# Antibody variants against Arabidopsis Clot

An arginine on a helix stands out at this site on Clot, a thioredoxin-like protein from Arabidopsis thaliana: all three heavy-chain loops of the starting antibody reach it. Every structure and binding effect described here is a computational prediction, not a measurement.

Target: MTLKKVDANPSTLESSLQELKSDETSRSKINFILFLADNDPTTGQSWCPDCVRAEPVIYKTLEEFPEEVKLIRAYAGDRPTWRTPAHPWRVDSRFKLTGVPTLVRWDGDSVKGRLEDHQAHLPHLILPLLAPST

Starting antibody Fv: VH: EVQLVQSGAEVKKPGSSVKVSCKASGYTFTHYDMHWVRQAPGQGLEWIGEIDPYGSYTNYNQKFKDRATLTVDKSTSTAYMELSSLRSEDTAVYYCARQLWSMSLIRYFGIWGQGTLVTVSS VL: DIQMTQSPSSVSASVGDRVTITCKASQGFSNHLAWYQQKPGKSPKLLIYAGGGLQSGVPSRFSDSGSGTDFTLTISSLQPEDFATYFCQQALVFPVTFGGGTKVEIK

The two are predicted to dock like this:
């Protein structure tokens, strides 16, 4: 039914993940992280055209699911920030990002499913990620 | 339509330099890395390096690091590859190629220029 | 550098034949492999990449398989327009590297 979105960046993502973990209601068991890029200030558009293409498809697919879904939108930064090899989400053993957009099913402690940039805009790949985690 | 149009063929003497241009159109130039790849006659493909047109990021194959220089002109959406201290072994077709995904470490090349033949002869 | 070894270096085949080209890497690169087709005097053309992603306009007779260090391109029923040179490429580990190529020619 409802897709609840929360925005995060590298300095706030861990707090957002902790908030998901401490929310004990059974309604909140379907959690995703969508890694995206910031906007290019010179064009006013996202640094990531692939993200722009994927977002509407992802949101529509998640919104149409009959149970509550929570989504953290994790903004990785601009191109210079992403380019840095020490970028927190590139070095983080949980994520080890290779690109954006990346859609991750999150079970409170770990990644349970993952779609990378060429996959994240395809509803037939998103739908299996909504299946119950055991 | 996304296009990469390269400058024309060049004939050079050993020890000189060449600068090949690659004009991009049909997309936002600063959102995708540009790559340079060469192919000697009858041979395989060899990656020279990459440049992020937004900033100053470049990354070179170690083989070319001391001789290749990648630059861009954002105002004309044009990438450049300069190769110095040319030798006969540098005779090849030089391609520019755009990375398939805008913010990705995965270096697939979905759009290629037509190639520029550089011939180095004594 | 990751060395990409293609075999065979050439294959003679007839229209309708099944053609298999292999690509072996000296080490792993998380399966980020691409295949390119190049016709004489033309630029390489991306055919297929990790996860079976065919580029737009690429016929379904092209398929890939493999993982780790061993990868295969298959043309299920060779057509006249498929006579070309094919290259594999690992796309993750710097510097990116290509296989030496496999020329598919008329028997």
């Amino acid at each position: 039914m409802t897709l609840k979105k929360v925005d995060a960046n590298p300095s706030t993502l861990e707090s957002s993940l902790q908030e998901l973990k401490s929310d004990e209601t059974s309604r909140s068991k379907i959690n995703f992280i969508l890694f995206l890029a910031d906007n290019d200030p010179t064009t006013g558009q996202s640094w990531c055209p692939d993200c722009v293409r994927a977002e509407p498809v992802i949101y529509k697919t998640l919104e149409e699911f009959p149970e509550e879904v929570k989504l953290i939108r994790a903004y990785a930064g601009d191109r210079p920030t992403w380019r840095t090899p020490a970028h927190p989400w590139r070095v983080d053993s949980r994520f080890k990002l290779t690109g954006v957009p990346t859609l991750v099913r999150w079970d409170g402690d770990s990644v349970k499913g993952r779609l990378e940039d060429h996959q994240a805009h395809l509803p037939h790949l998103i739908l299996p990620l909504l299946a119950p985690s055991t | 339509e996304v296009q990469l149009v390269q400058s024309g063929a060049e004939v050079k003497k050993p020890g000189s330099s060449v600068k090949v241009s690659c004009k991009a159109s049909g997309y936002t130039f600063t959102h995708y890395d540009m790559h340079w790849v060469r192919q000697a006659p009858g041979q395989g493909l060899e990656w020279i390096g990459e440049i992020d047109p937004y900033g100053s990021y470049t990354n070179y194959n170690q083989k070319f690091k001391d001789r290749a220089t990648l630059t861009v002109d954002k105002s004309t959406s044009t990438a450049y590859m300069e190769l110095s201290s040319l030798r006969s072994e540098d005779t090849a077709v030089y391609y520019c190629a755009r990375q398939l995904w805008s913010m990705s470490l995965i270096r697939y090349f979905g759009i290629w220029g037509q190639g520029t033949l550089v011939t180095v002869s004594s | 550098d990751i060395q990409m070894t293609q075999s065979p270096s050439s294959v003679s085949a007839s229209v309708g034949d099944r053609v298999t080209i292999t690509c072996k890497a000296s080490q792993g690169f998380s399966n980020h492999l691409a295949w390119y087709q190049q016709k004489p005097g033309k630029s390489p053309k991306l055919l297929i990449y990790a996860g079976g992603g065919l580029q737009s306009g690429v016929p379904s007779r092209f398929s890939d398989s493999g993982s780790g260090t061993d990868f295969t391109l298959t043309i299920s029923s060779l057509q006249p327009e498929d006579f070309a040179t094919y290259f594999c490429q690992q796309a993750l580990v710097f510097p990116v590297t290509f296989g030496g190529g496999t020329k598919v020619e008329i028997k």

HC and LC mark the antibody's heavy and light chains, each numbered sequentially; unprefixed residues are the target's.

That arginine, R79, and its neighbour R83 initially form salt bridges with HC D33 and HC D52. In CDR-H3, HC M103 nestles among W47, W82 and V100, while HC L105 lies against W82, R90 and T98.

## HC H31→N / HC S102→A

Q: What do smaller side chains in CDR-H1 and CDR-H3 do?

A: The variant comes out slightly ahead of the start in the prediction, and both changes carry forward. HC N31 gives up histidine's contacts with D40, W47 and P49, while HC A102 trades a side-chain hydrogen bond to D50 for packing against P49. These contacts do not clearly explain the gain.

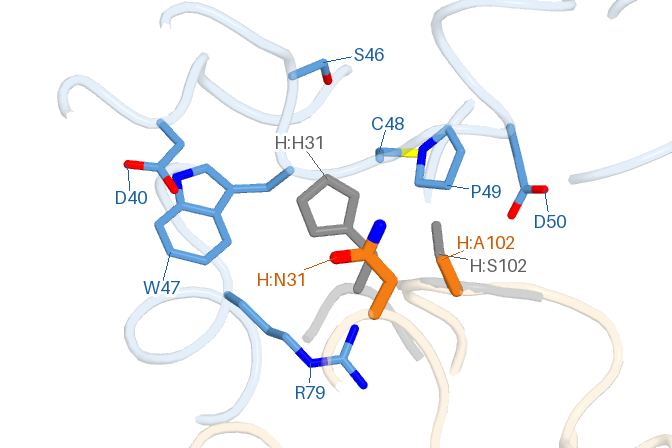
HC H31→N / HC S102→A, old side chains gray and new ones orange, with target D40, W47, P49, D50 and R79 in blue. The close-ups each come from a single predicted structure, whose polar contacts are dashed; some don't hold up in repeat predictions, and the text doesn't count them.

## HC Y32→A / LC H32→L

Q: What if each chain's first loop swaps a ring for an aliphatic group?

A: This falls far behind the best design so far, with no reliable pose predicted. HC Y32 had rested on P49, whereas LC H32 only grazed E116.

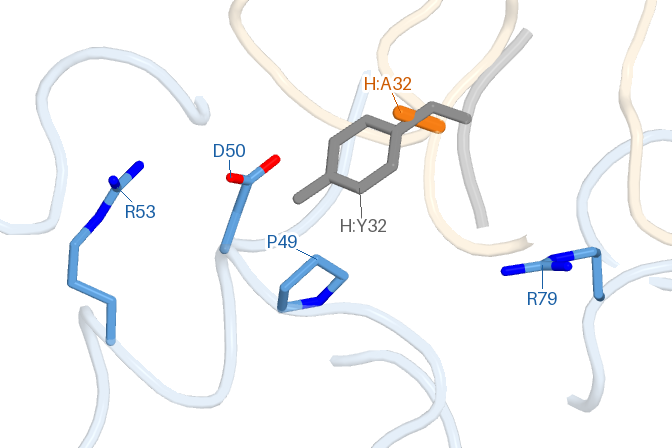
HC Y32→A near target P49 and D50.

## HC D52→W / HC A102→K / HC I106→Q

Q: How do tryptophan in CDR-H2 and two polar residues in CDR-H3 fare?

A: They come out far behind in the prediction, without a dependable pose. Removing the acid paired with R79 and R83, or crowding lysine beside P49, could be responsible.

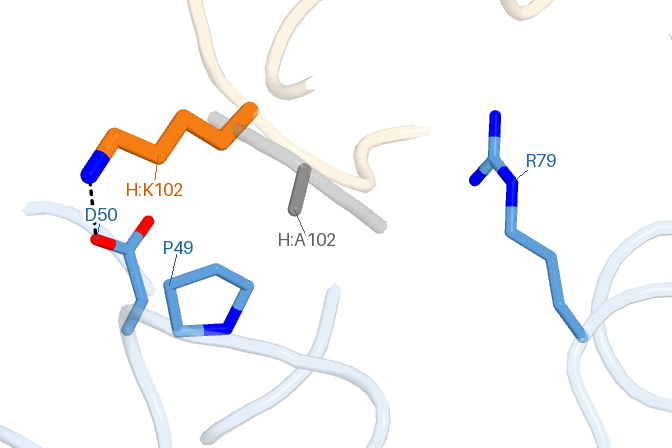
HC A102→K near target P49, D50 and R79.

## HC N31→Y / HC D33→I

Q: What happens when CDR-H1 becomes more hydrophobic?

A: The prediction puts it behind. HC Y31 adds hydrogen bonds to D40 and T43, but HC I33 cannot form salt bridges with R79 and R83, probably the greater cost.

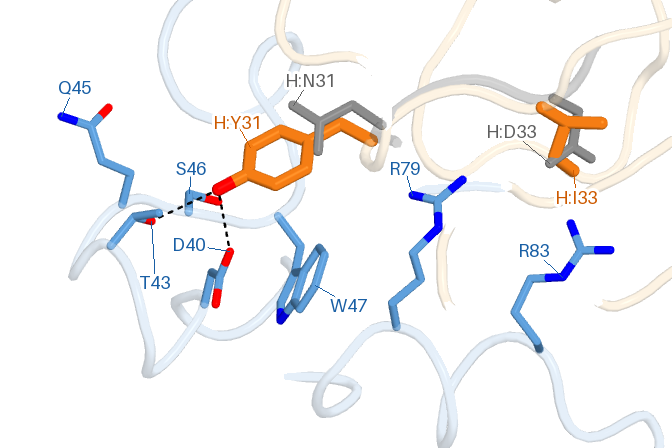
HC N31→Y / HC D33→I with target D40, T43, R79 and R83.

## HC W101→G / HC M103→F

Q: Suppose CDR-H3 drops one aromatic side chain and adds another?

A: The result is about level in the prediction, and neither change is kept. HC G101 barely reaches D50 and D117, HC F103 lacks methionine's contacts with V100, and the pose shifts. Why this costs so little is unclear.

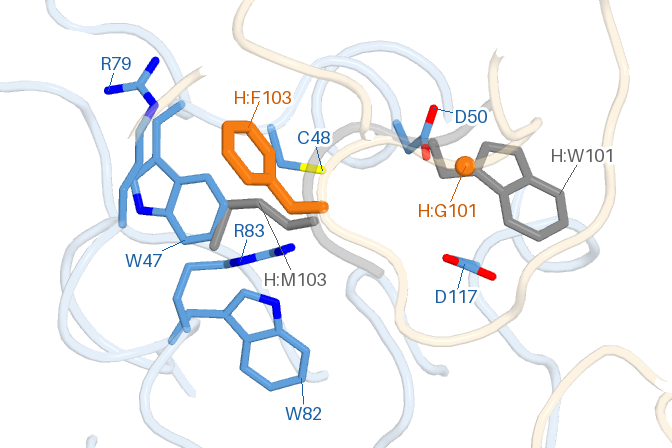
HC W101→G / HC M103→F with target W47, D50, R79 and D117.

## HC W101→R / HC L105→S

Q: How does a more polar CDR-H3 compare?

A: It lands far behind in the prediction. HC R101 pairs with D50 but sits near the positive R53, and HC S105 hydrogen-bonds to R90 while giving up packing on W82. The bridge from HC D33 to R79 also disappears.

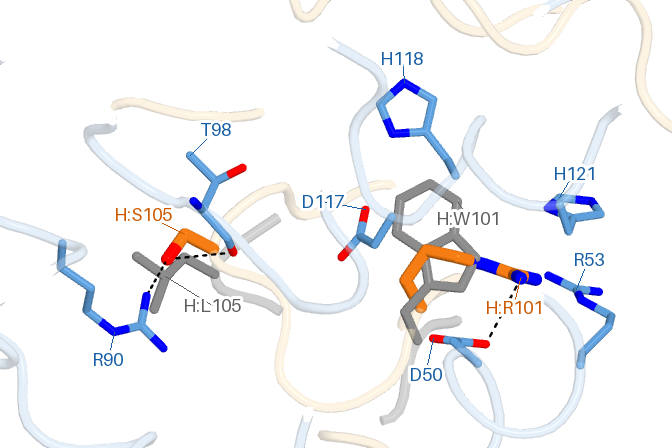
HC W101→R / HC L105→S with target D50, R53, R90 and T98.

## HC Y32→W / HC A102→N

Q: What about larger residues in CDR-H1 and CDR-H3?

A: In the prediction they finish far behind. Both still touch P49, and HC N102 adds a hydrogen bond to the W47 backbone. However, HC M103 loses A37 and W47, suggesting a less well seated loop.

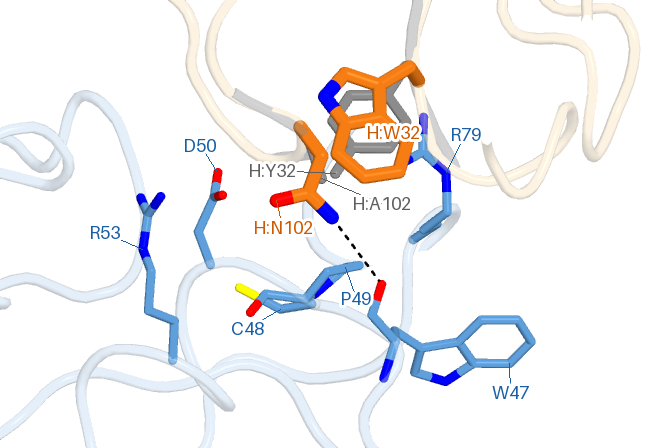
HC Y32→W / HC A102→N beside target W47 and P49.

## HC D33→A / HC M103→F

Q: Where does alanine in CDR-H1 with phenylalanine in CDR-H3 rank?

A: Far behind in the prediction, with no trustworthy pose. HC F103 appeared earlier in a level variant, so suspicion falls on removing the acid that held R79 and R83.

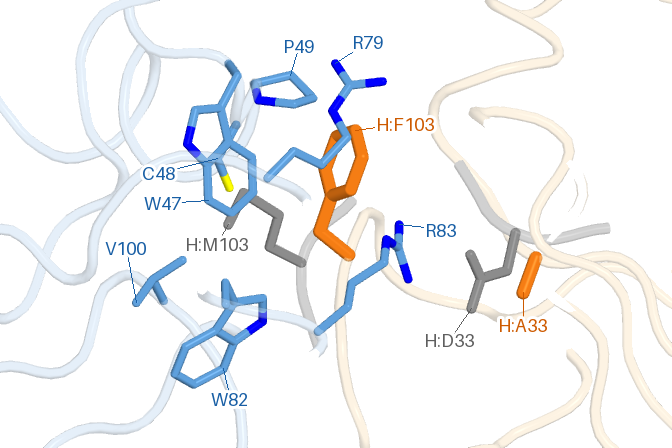
HC D33→A / HC M103→F with target W47, R79, R83 and V100.

## HC Y54→W / HC L105→H

Q: What follows from new rings in CDR-H2 and CDR-H3?

A: The pair comes out far behind in the prediction. HC H105 adds hydrogen bonds to W82 and R90, but HC W54 loses tyrosine's contact with W47, and HC D33 loses its bridge to R79. Those losses may outweigh the new bonds.

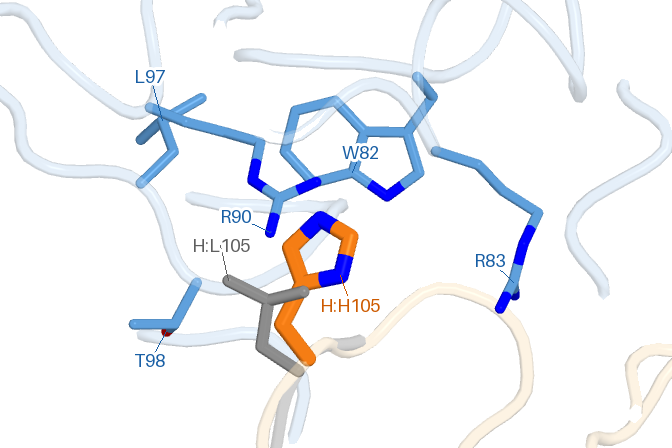
HC L105→H among target W82, R90 and T98.

## HC D33→A / HC L105→S / LC H32→R

Q: And two shorter heavy-chain residues, with arginine in CDR-L1?

A: The prediction leaves this variant far behind and cannot place it confidently. It removes both an acid facing R79 and R83 and the leucine against W82, so the cause is unresolved.

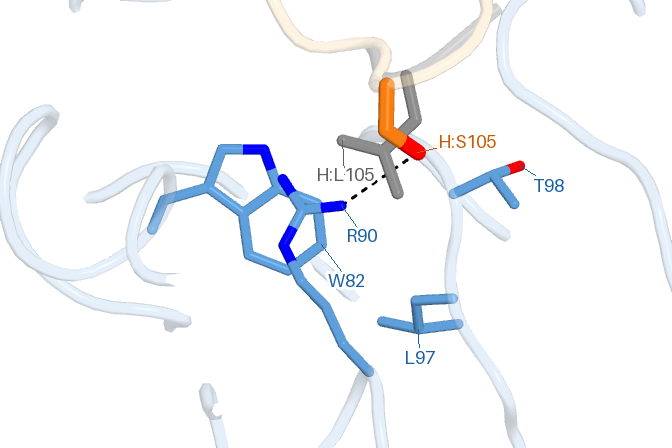
HC L105→S near target W82, R90 and T98.

## HC D52→Q / HC Y54→V

Q: How does CDR-H2 respond to glutamine and valine?

A: The design drops far behind in the prediction. HC Q52 still touches R79 and R83 but has no charge to pair with them. HC V54 keeps only P80, apparently too short to reach W47.

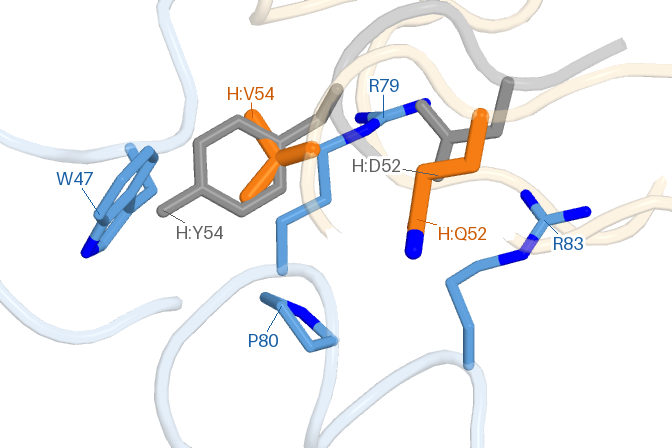
HC D52→Q / HC Y54→V with target W47, R79, P80 and R83.

## HC W101→L / HC L105→P

Q: What do leucine and proline do in CDR-H3?

A: Together they come out far behind in the prediction. HC L101 keeps tryptophan's partners, but HC P105, lacking an amide hydrogen, loses the backbone bond to T98 and most of its packing. HC D33 also loses its salt bridges.

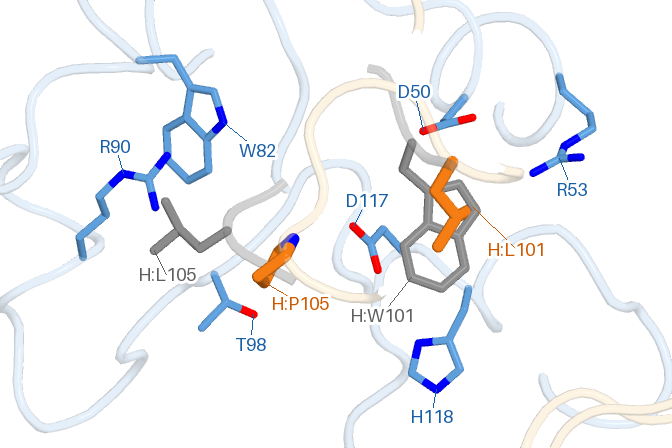
HC W101→L / HC L105→P with target D50, W82, T98 and H118.

## HC D33→A / HC I106→F / LC H32→K

Q: What if CDR-H1, CDR-H3 and CDR-L1 change together?

A: This variant is behind in the prediction. LC K32 gains a salt bridge to E116 and HC F106 stays against T98, but HC A33 hardly reaches R79 and R83. HC M103 also loses its backbone bond to V100.

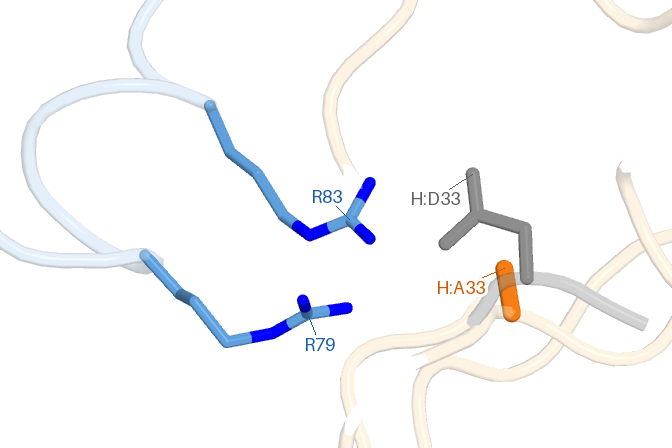
HC D33→A beside target R79 and R83.

## HC N31→W / HC W101→K / HC L105→S

Q: How does a bulkier CDR-H1 combine with a more polar CDR-H3?

A: The combination ends up behind in the prediction. HC W31 adds packing against Q45 and P49, while HC S105 lets go of W82. Like arginine earlier, HC K101 pairs with D50, but repulsion from R53 may offset that attraction.

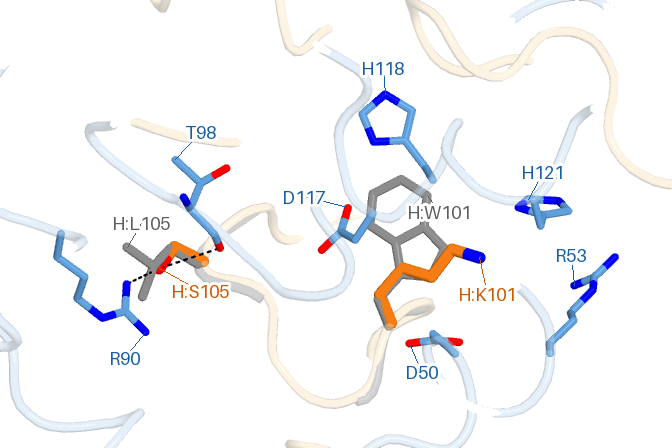
HC W101→K / HC L105→S with target D50, R53, R90 and T98.

## HC W101→L / LC H32→K

Q: What about leucine in CDR-H3 with lysine in CDR-L1?

A: They come out slightly ahead in the prediction, and both are kept. HC L101 covers D50, D117 and H118 as tryptophan did. LC K32 turns a marginal contact with E116 into a salt bridge, a plausible but unisolated contribution.

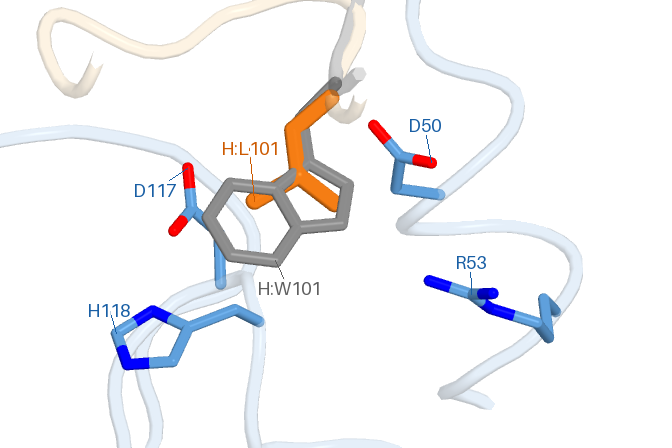
HC W101→L against target D50, D117 and H118.

## HC L101→Y / HC S104→N

Q: What happens when two CDR-H3 side chains grow?

A: The prediction places this behind the best design so far. HC Y101 keeps leucine's partners, and HC N104 retains the hydrogen bond to D117 while adding contact with G99. The contacts leave the decline unexplained.

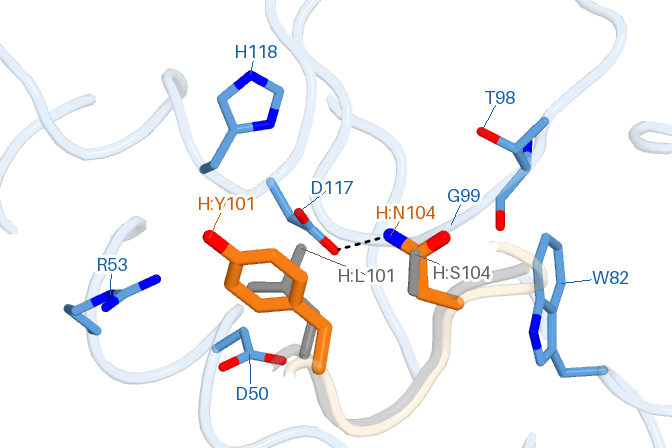
HC L101→Y / HC S104→N with target D50, G99, D117 and H118.

## HC G55→D / HC A102→S / HC M103→F

Q: How does an added CDR-H2 acid fare alongside two CDR-H3 changes?

A: The set falls behind in the prediction. HC D55 bridges to R83, HC S102 adds a hydrogen bond to R79, and HC F103 fills methionine's pocket. Meanwhile HC D33 loses its bridge to R83 and HC Y54 loses W47, possibly offsetting those additions.

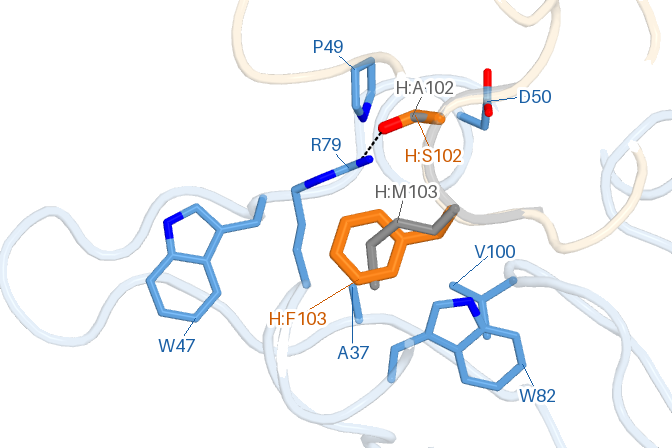
HC A102→S / HC M103→F with target W47, R79, W82 and V100.

## HC N31→H / HC G55→D / LC F29→I

Q: And the same acid with histidine back in CDR-H1 and isoleucine in CDR-L1?

A: This comes out ahead in the prediction, and all three changes carry forward. HC H31 gains hydrogen bonds to D40 and the S46 backbone, plus packing on W47. HC D55, where glycine made no steady contact, takes over the R83 bridge from HC D33. LC position 29 has no steady target contact before or after. No single change can be credited.

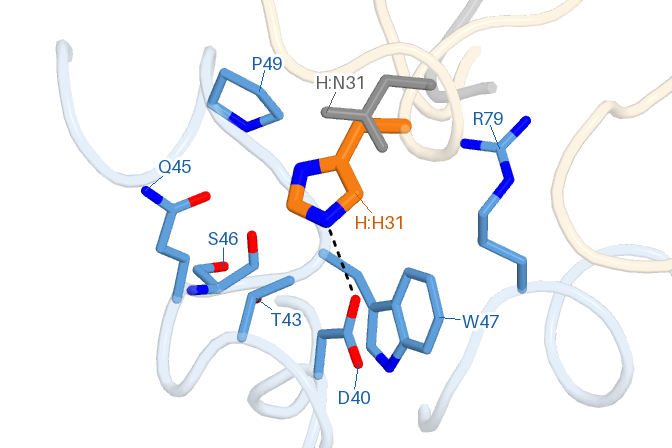
HC N31→H with target D40, S46, W47 and P49.

## HC Y54→E / HC A102→S / HC L105→S

Q: What do glutamate in CDR-H2 and two serines in CDR-H3 do?

A: They finish about even in the prediction and are not kept. HC E54 retains W47 but loses P80, and HC S105 loses leucine's packing. New hydrogen bonds, from HC S102 to W47 and R79 and from HC S105 to R90 and T98, may compensate.

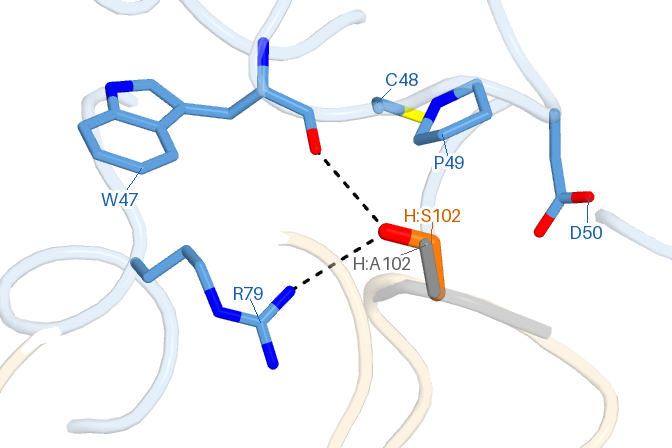
HC A102→S beside target W47, P49 and R79.

## HC G55→D / HC W101→L / HC S102→A / LC F29→I / LC H32→K

The overall best design carries these changes and comes out far ahead of the start in the prediction, with a confidently modelled interface.

Final design: VH: EVQLVQSGAEVKKPGSSVKVSCKASGYTFTHYDMHWVRQAPGQGLEWIGEIDPYDSYTNYNQKFKDRATLTVDKSTSTAYMELSSLRSEDTAVYYCARQLLAMSLIRYFGIWGQGTLVTVSS VL: DIQMTQSPSSVSASVGDRVTITCKASQGISNKLAWYQQKPGKSPKLLIYAGGGLQSGVPSRFSDSGSGTDFTLTISSLQPEDFATYFCQQALVFPVTFGGGTKVEIK

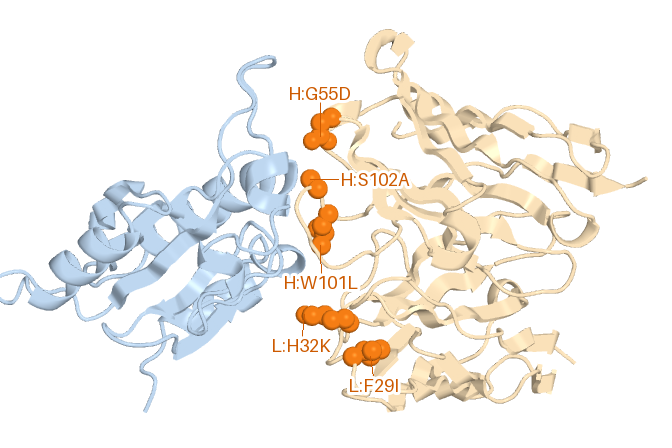
The final complex, target pale blue and binder pale orange, with side chains that differ from the start as orange spheres.

## What this target wants

The predictions favor acids facing R79 and R83: HC D33, HC D52 and HC D55. Every variant replacing either of the first two falls behind, although no change is tested alone.

Around W47 and P49, the favored design places rings at HC 31, 32 and 54 and a small residue at HC 102. HC M103 and HC L105 combine hydrophobic packing with backbone bonds to V100 and T98, though serine at HC 105 is tolerated in one combination. Leucine at HC 101 suits the D50, D117 and H118 surface, and lysine at LC 32 complements E116.

The predictions argue against removing the central acids, putting positive charge at HC 101 near R53, going larger than serine at HC 102, or placing proline at HC 105.